The target is the sulfur carrier subunit of molybdopterin synthase from Bacteroidota, a small protein that delivers sulfur during molybdenum cofactor biosynthesis. The site in question spans part of its β-sheet, the adjoining loops and helix, and the C-terminal tail.

Target sequence: MIIKVLLFGVLAEKAGKEELKIENISSLDELNKHINDKYPSFKNIQFRFSVNRILISGNKKLKEGDEVAMLPPFAGG

Starting nanobody (VHH): EVQLVESGGGLVQPGGSLRLSCAASGRSISKYNVGWFRQAPGQEREFVALIFFPVSVIDYSDSAKGRFTISRDNAKNTVYLQMNSLKPEDTGVYFCAAEGRTSPSSKYWGQGTQVTVSS

Predicted structure:
Amino acid sequence: MIIKVLLFGVLAEKAGKEELKIENISSLDELNKHINDKYPSFKNIQFRFSVNRILISGNKKLKEGDEVAMLPPFAGG
Amino acid sequence: EVQLVESGGGLVQPGGSLRLSCAASGRSISKYNVGWFRQAPGQEREFVALIFFPVSVIDYSDSAKGRFTISRDNAKNTVYLQMNSLKPEDTGVYFCAAEGRTSPSSKYWGQGTQVTVSS
């Protein structure tokens, strides 16, 4: 199962790309752990997840074709 | 580079409504995340609402939830803030801002529009 993750703002800037494709992830908790492990440049950056255009404040199971976005706060200045 | 002009502010009674417009020029607004902020005299600028592009995920401050609606019209290159059930504490200068979707150092602010909620 492949999950497409859209990157926004400072996350996209630090990653140098606008999206990630991540395999073998079935929940937001698993995705968050994968992100923390593979993208240390995201450390200390606040962000929230959306799944299929809905902001999610906890865990959510993911399925093939889900659109995940990582949404940092609007930078203050 | 994008340039932003806010409009639609004015004097309104408590309980009233205003629609603010953030008209963009120079670049398509669809290439930016766009937010509304407000600032009362002597206060720090406060987040009000944000719309992320292209996913159209929307976020509101606690004080705006249920009363304010952010929206866009790409044909007019404009983002709106519909403000309902206005209260005196909503008084302030309202700014729109655009941040590059993938380049947050490219951030642009409008000049602001005054909103005054008073009897």

All structures and effects described here came from computer models, and none was checked in the lab. Residues are numbered sequentially along each chain, not by an antibody scheme. Mutations were always in the nanobody, and each variant was built on and compared with the working design, meaning the best one up to that point. At the outset this was the starting nanobody, which the model could not place reliably on the target.

The first variant combined Phe53 to Met in CDR2 with Ala97 to Ser and Glu99 to Phe in CDR3, and was predicted to be deleterious. Neither it nor its parent had a dependable binding mode, so no contact could explain the difference. The starting sequence was kept.

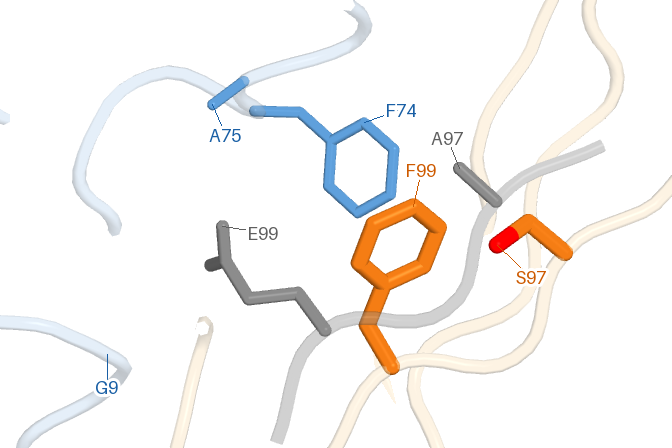
Glu99 to Phe and Ala97 to Ser with target Gly9, Phe74 and Ala75, with old side chains in gray, new ones in orange and target residues in blue. Each close-up shows one of several predicted models, with close polar atoms joined by dashes; the text follows the consensus of the predictions, so the two can differ.

Val55 to Ile in CDR2, together with Thr102 to Ser in CDR3, was predicted to be beneficial. The nanobody now adopted a defined position, with Ile55 against target Phe8 and Arg53, and Ser102 hydrogen bonding to target Glu18. Isoleucine's extra carbon may have filled that patch better, although the two effects could not be separated. This became the working design.

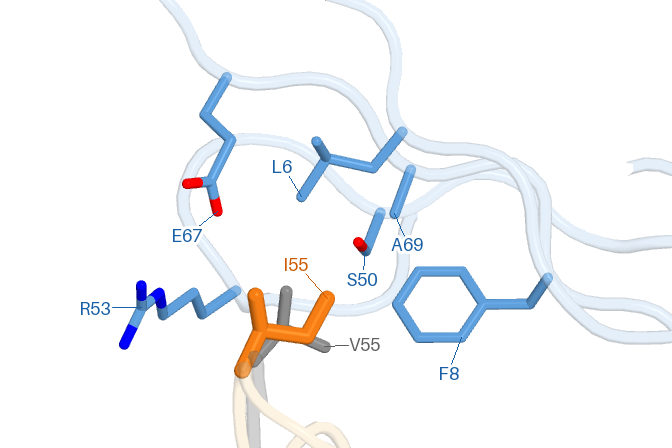
Val55 to Ile with target Leu6, Phe8, Ser50, Arg53, Glu67 and Ala69.

Next came Asn33 to Thr in CDR1, plus Phe52 to Tyr and Phe53 to Leu in CDR2, a set predicted to be strongly beneficial. Tyr52 kept the old ring's packing on target Phe8 and Leu71 and added a hydrogen bond to the backbone of target Pro72. Thr33 made less contact with target Phe74 than asparagine had, Leu53 only grazed target Phe8 as before, and the nanobody's Pro54 came away from Phe8. The hydrogen bond was the most visible gain, but that did not establish it as the cause. All three mutations were carried forward.

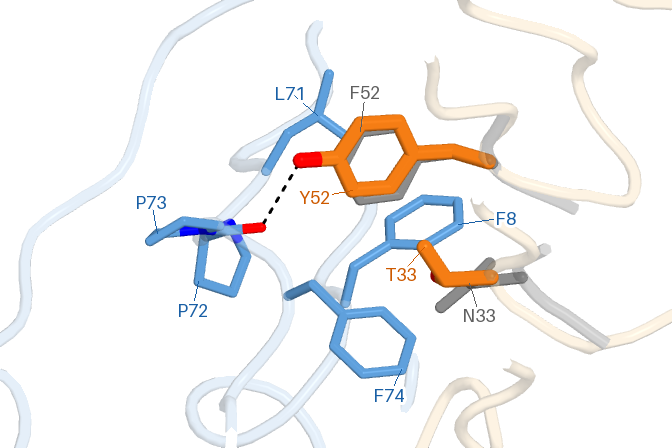
Phe52 to Tyr and Asn33 to Thr with target Phe8, Leu71, Pro72, Pro73 and Phe74.

The predicted effect of Leu50 to Ile and Ser56 to Asp in CDR2, with Pro104 to Val in CDR3, was neutral. Ile50 sat on target Phe74 as leucine had, and position 56 had no lasting contact either way. Val104 kept target Gly9 and Val10, reached Ala75, and traded packing on Glu13 for a hydrogen bond from its own backbone, which has the NH that proline lacks. With no net gain, the working design stood.

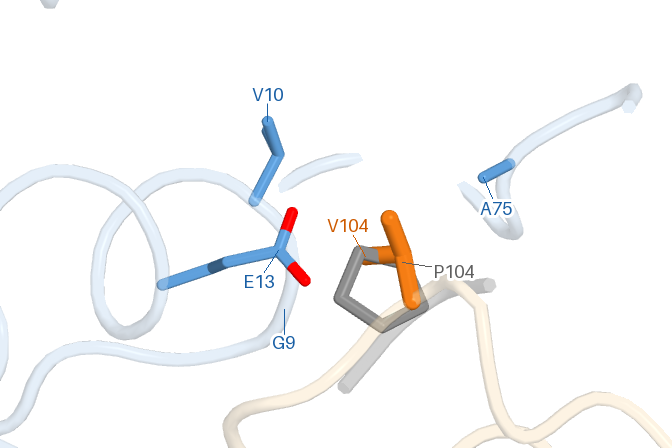
Pro104 to Val with target Gly9, Val10, Glu13 and Ala75.

Combining Leu50 to Phe, Leu53 to Val, Val57 to Thr and Ala98 to Glu was predicted to be strongly deleterious. Val57 in CDR2 had nestled among target Ser50, Arg53, Leu55 and Leu71. Threonine hydrogen bonded to the Arg53 backbone but lost Ser50 and Leu71, suggesting that this spot suited a nonpolar side chain. The other mutated positions kept similar contacts, though Glu98 put a charge near target Phe74. The nanobody's Lys107 also lost its bond to the backbone of target Gly76, and a few new packing contacts elsewhere did not rescue the variant.

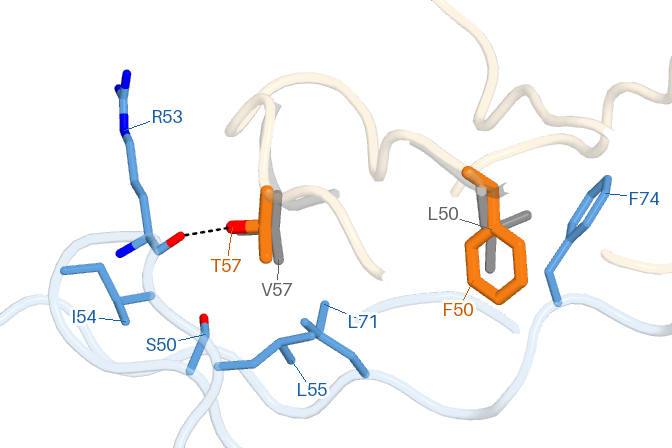
Val57 to Thr and Leu50 to Phe with target Ser50, Arg53, Ile54, Leu55, Leu71 and Phe74.

A variant carrying Thr33 to Val, Tyr52 to His, Glu99 to Leu and Ser102 to Asp was predicted to be highly deleterious. Val33 gained packing on target Phe74, but several hydrogen bonds disappeared: from position 52 to target Pro72, from 99 to the backbone of target Ala75, and from 102 to target Glu18. Leucine has no polar group to offer, and Asp102 was probably repelled by Glu18. The neighboring Arg101 also let go of the backbone of target Leu7. Nothing was retained.

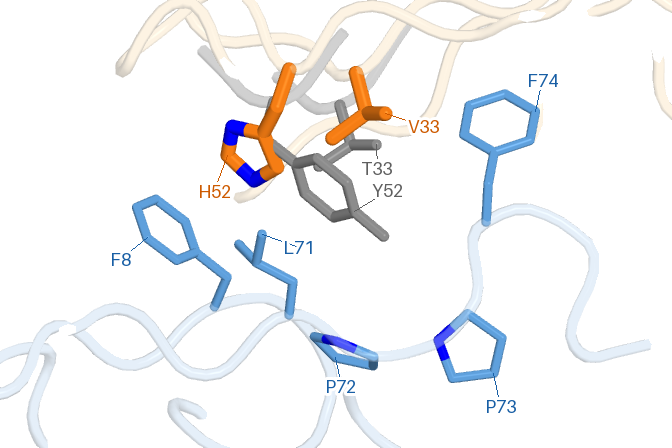
Tyr52 to His and Thr33 to Val with target Phe8, Leu71, Pro72, Pro73 and Phe74.

For Leu50 to Met, Tyr52 to Ser, Ile55 to Leu and Glu99 to Asp, the prediction was strongly deleterious, and the model could no longer settle on a binding mode. Serine removed the ring that had covered target Phe8 and Leu71, leucine reshaped the side chain lying on target Leu6, Phe8 and Arg53, and aspartate shortened the reach toward target Ala75. Any of these could have contributed, and the set was discarded.

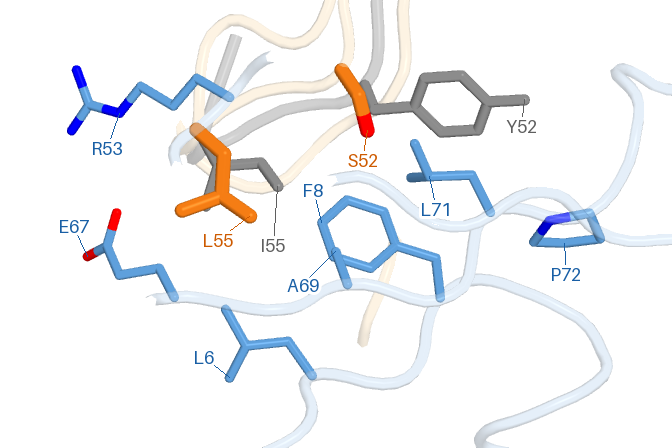
Ile55 to Leu and Tyr52 to Ser with target Leu6, Phe8, Arg53, Glu67, Ala69, Leu71 and Pro72.

Ile58 to Lys in CDR2, paired with Pro104 to Val, came out neutral in the prediction. Either residue at 58 merely brushed target Leu55, which likely explains why a charge was tolerated. Val104 again made its backbone bond to target Glu13, while the nanobody's Val57 slipped off target Ser50. The working design was unchanged.

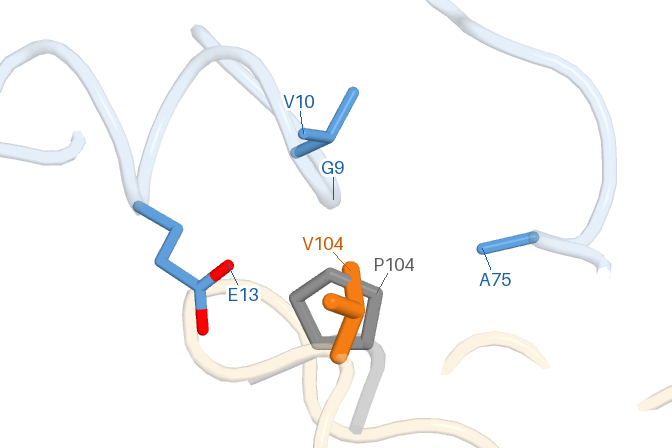
Pro104 to Val with target Gly9, Val10, Glu13 and Ala75.

Leu50 to Ile, Ile58 to Lys and Pro104 to Val were then joined by Lys107 to Val in CDR3, and the combination was predicted to be beneficial. The first three made the contacts seen earlier. Val107 gave up lysine's hydrogen bond to the backbone of target Gly76 and packed on Phe74, while the nanobody's Glu99 picked up a bond to Gly76. The tail thus gained nonpolar cover and still had a polar partner. Since the other mutations had appeared in neutral variants, Val107 was the likeliest contributor, though it was never tested alone. All four entered the working design.

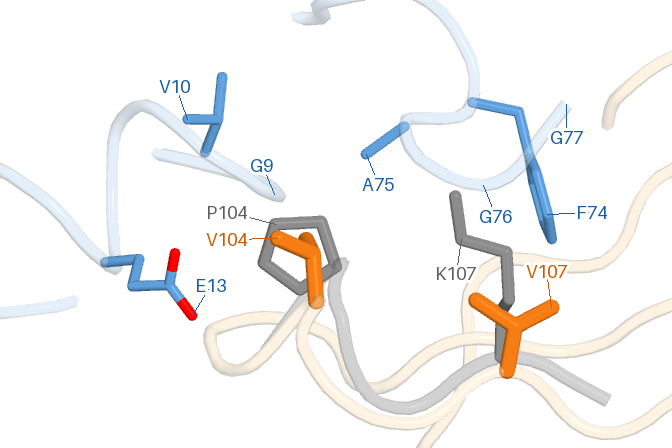
Pro104 to Val and Lys107 to Val with target Gly9, Val10, Glu13, Phe74, Ala75, Gly76 and Gly77.

Leu53 to Ile, Asp59 to Gly, Ala97 to Val and Arg101 to Gly were together predicted to be severely deleterious. Arg101 in CDR3 had formed a salt bridge with target Glu18, packed on Phe8, and hydrogen bonded to the backbones of Leu7 and Gly9. Glycine kept none of this. Gly59 in CDR2 likewise lost the salt bridge to target Arg48, and the nanobody's Ser102 lost its bond to target Glu18. Val97 still lay on target Phe74, and position 53 had little contact to lose, so the missing charge pairs were the most plausible cause. The variant was dropped.

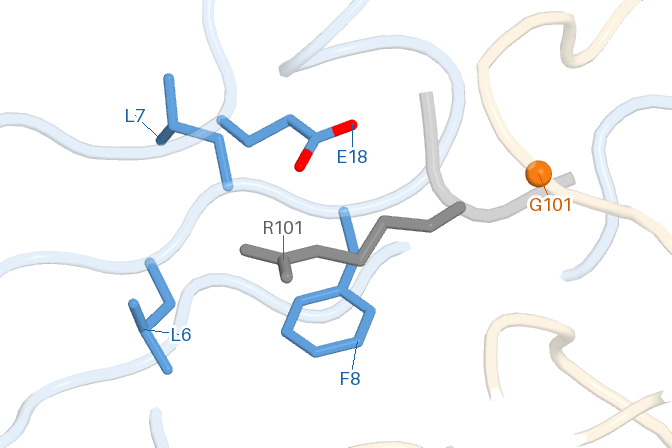
Arg101 to Gly with target Leu6, Leu7, Phe8 and Glu18.

Two CDR1 mutations, Thr33 to Ser and Gly35 to Val, were predicted to be deleterious. Ser33 stayed in slight contact with target Phe8 and Phe74, and Val35 packed on Phe74 where glycine had hardly reached it. The contacts did not account for the decline, although valine may have crowded the space around that ring. Neither was kept.

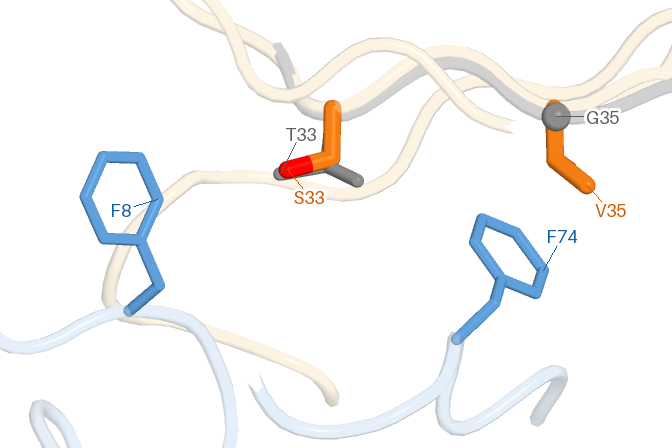
Thr33 to Ser and Gly35 to Val with target Phe8 and Phe74.

Changing three CDR3 serines, Ser103 to Arg, Ser105 to Ala and Ser106 to Glu, was predicted to be beneficial. Positions 103 and 105 only skimmed target Glu13 before and after, and 106 had no stable partner. Longer-range attraction between Arg103 and Glu13, or a better-organized loop, was possible, but the contacts offered no explanation. This variant became the working design.

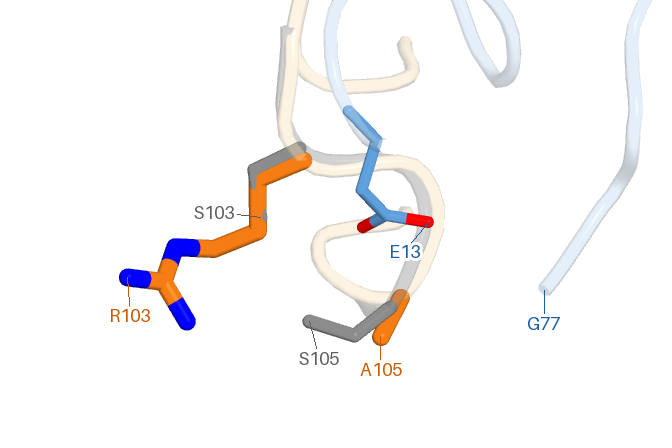
Ser105 to Ala and Ser103 to Arg with target Glu13 and Gly77.

With Thr33 to Val, Val57 to Gly and Glu99 to Thr, the predicted effect was strongly deleterious, and no reliable binding mode remained. Glycine removed the side chain that had fitted among target Ser50, Arg53, Leu55 and Leu71. Threonine was probably too short to reproduce the bonds from Glu99 to the backbones of target Ala75 and Gly76. Two separate parts of the interface were altered at once, so the blame could not be divided. The working design stayed.

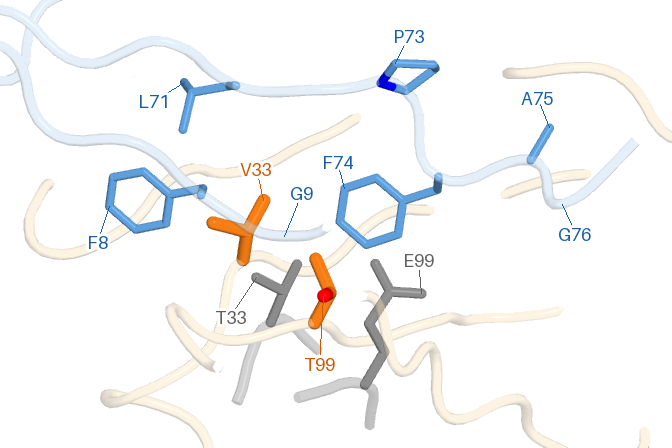
Glu99 to Thr and Thr33 to Val with target Phe8, Gly9, Leu71, Pro73, Phe74, Ala75 and Gly76.

Asp59 to Ser, Arg101 to Ile and Ser102 to Thr made up another variant, predicted to be highly deleterious. Ser59 still hydrogen bonded to target Arg48, but without a charge. Ile101 kept the backbone pairing with target Gly9 and some packing on Glu18, yet lost the salt bridge and the contacts with Leu7 and Phe8. Thr102 packed on target Ala12 and Glu18 without serine's hydrogen bond. Staying in touch with these charged target residues was apparently no substitute for complementing them, and the set was rejected.

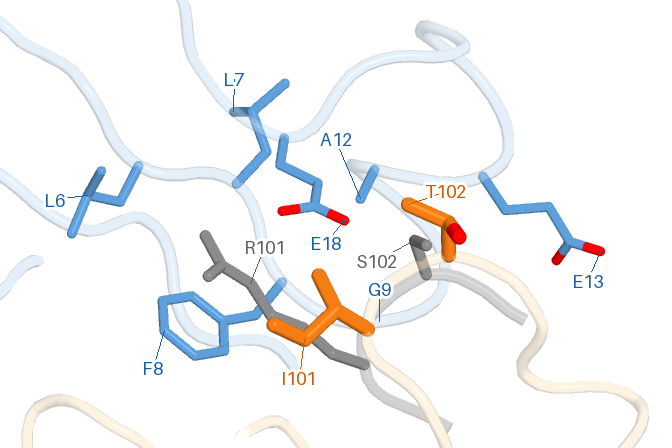
Arg101 to Ile and Ser102 to Thr with target Leu6, Leu7, Phe8, Gly9, Ala12, Glu13 and Glu18.

The model predicted Thr33 to Ser, Ile50 to Phe and Ala98 to Ile to be strongly deleterious. Ser33 lost its faint contact with target Phe74, while Phe50 and Ile98 met that ring much as their predecessors had. The nanobody's Trp109 even gained packing on it, and Val107 reached target Gly77. The contacts left the result unexplained, but this was again a variant with more bulk around Phe74, so crowding was a reasonable suspicion. It was not adopted.

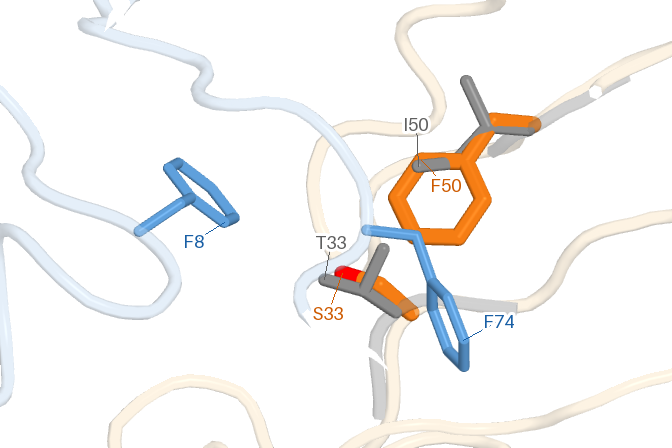
Ile50 to Phe and Thr33 to Ser with target Phe8 and Phe74.

Gly35 to Ser, Ile55 to Asp and Asp59 to Ala were predicted to be severely deleterious, leaving the nanobody without a well-defined position. Asp55 placed a carboxylate where isoleucine had lain on target Leu6 and Phe8, a likely cost even with target Arg53 nearby. Ala59 could not form the salt bridge to target Arg48, and Ser35 added a hydroxyl near target Phe74. None was carried forward.

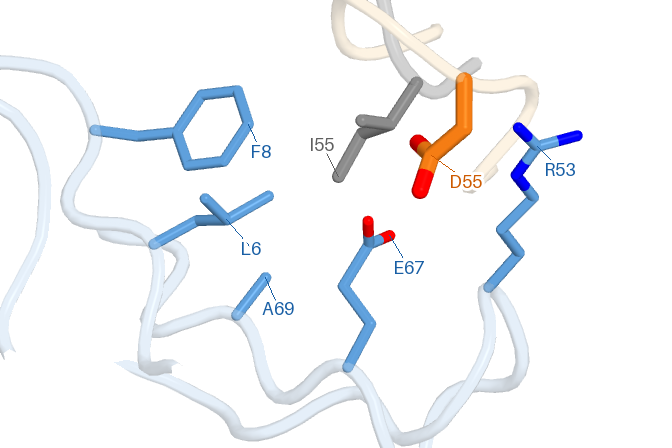
Ile55 to Asp with target Leu6, Phe8, Arg53, Glu67 and Ala69.

Tyr52 to Phe with Lys58 to Ala was predicted to be neutral. Phe52 kept target Phe8 and Leu71 and packed on Pro72 instead of hydrogen bonding to it, while position 58 remained at the fringe of target Leu55. The ring therefore seemed to matter more than the hydroxyl, which cast doubt on that hydrogen bond as the source of the earlier large gain. The working design kept Tyr52 and Lys58.

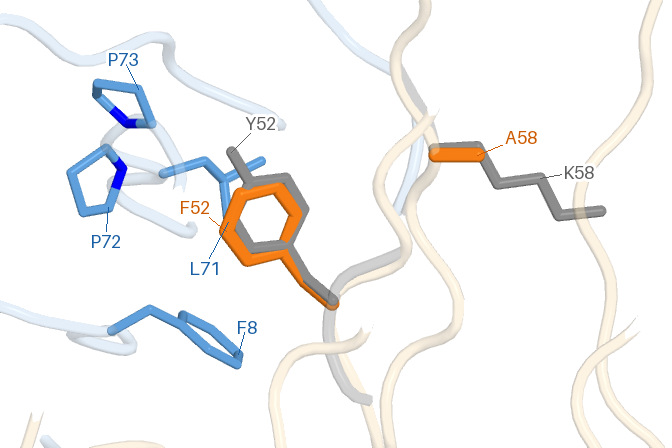
Tyr52 to Phe and Lys58 to Ala with target Phe8, Leu71, Pro72 and Pro73.

Four CDR2 mutations, Ile50 to Leu, Leu53 to Ile, Ile55 to Thr and Lys58 to Ala, were jointly predicted to be strongly deleterious. Only position 55 changed its own contacts: threonine kept target Phe8 and made a backbone hydrogen bond to Arg53, but lost packing on Leu6 and Arg53. Farther away, the nanobody's Asp59 came off target Leu55, and Val107 came off target Phe74 and Gly76. The smaller, more polar residue at 55 was the leading suspect, though Ile53 had also featured in an earlier poor variant. The set was discarded.

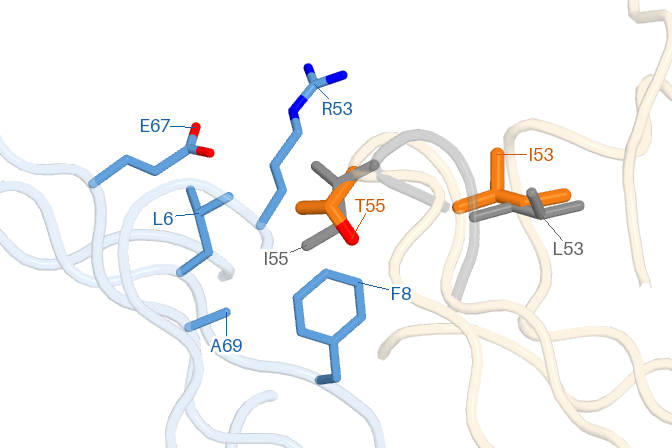
Ile55 to Thr and Leu53 to Ile with target Leu6, Phe8, Arg53, Glu67 and Ala69.

Tyr52 to Phe, combined with Arg103 to Ser and Val107 to Lys, was predicted to be deleterious. Phe52 packed as it had in the neutral variant, and Ser103 remained barely in contact with target Glu13. Lys107 hydrogen bonded to the backbone of target Ala75 but gave up valine's packing on Phe74 and Gly76, and the nanobody's Glu99 lost its bond to Gly76. This largely reversed the earlier rearrangement at the tail and supported a preference for valine, although losing Arg103 may also have counted. The working design was kept.

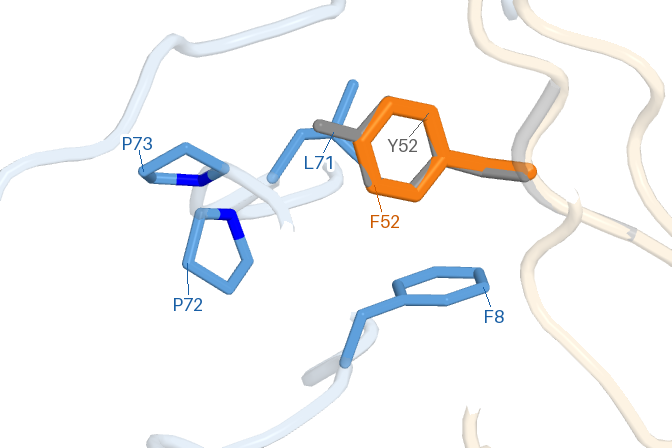
Tyr52 to Phe with target Phe8, Leu71, Pro72 and Pro73.

The best design overall was the one that acquired Arg103, Ala105 and Glu106, on top of Thr33, Ile50, Tyr52, Leu53, Ile55, Lys58, Ser102, Val104 and Val107. It was predicted to be far better than the start, with a confidently modelled interface.

Final sequence: EVQLVESGGGLVQPGGSLRLSCAASGRSISKYTVGWFRQAPGQEREFVAIIYLPISVKDYSDSAKGRFTISRDNAKNTVYLQMNSLKPEDTGVYFCAAEGRSRVAEVYWGQGTQVTVSS

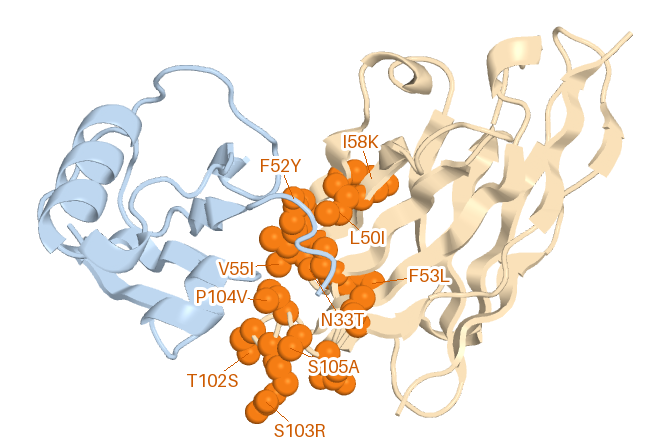
The complete final complex, with the target in pale blue, the nanobody in pale orange and the side chains that differ from the start as orange spheres.

Taken together, and allowing that mutations were always tested in groups, the predictions favored nonpolar packing by CDR2, flanked by two salt bridges. The nanobody needed an aromatic ring at 52, tyrosine or phenylalanine, on target Phe8 and Leu71. It did best with Ile55 on target Leu6, Phe8 and Arg53, and Val57 among target Ser50, Arg53, Leu55 and Leu71. On one side, Asp59 paired with target Arg48. On the other, Arg101 and Ser102 engaged target Glu18, with Val104 lying on the adjacent Gly9 and Val10.

At the target's tail, the models favored surrounding Phe74 with the nanobody's framework Phe37 and the modestly sized Ile50, Ala97 and Val107, while Glu99 hydrogen bonded to the backbone of target Ala75 and Gly76. Position 58 was permissive, and Arg103, Ala105 and Glu106 helped as a group for unclear reasons. The predictions argued against smaller or polar residues at 55 and 57, removing the charges at 59 and 101, replacing Glu99, placing an acid at 102, and adding bulk at 35, 50 or 98 around target Phe74.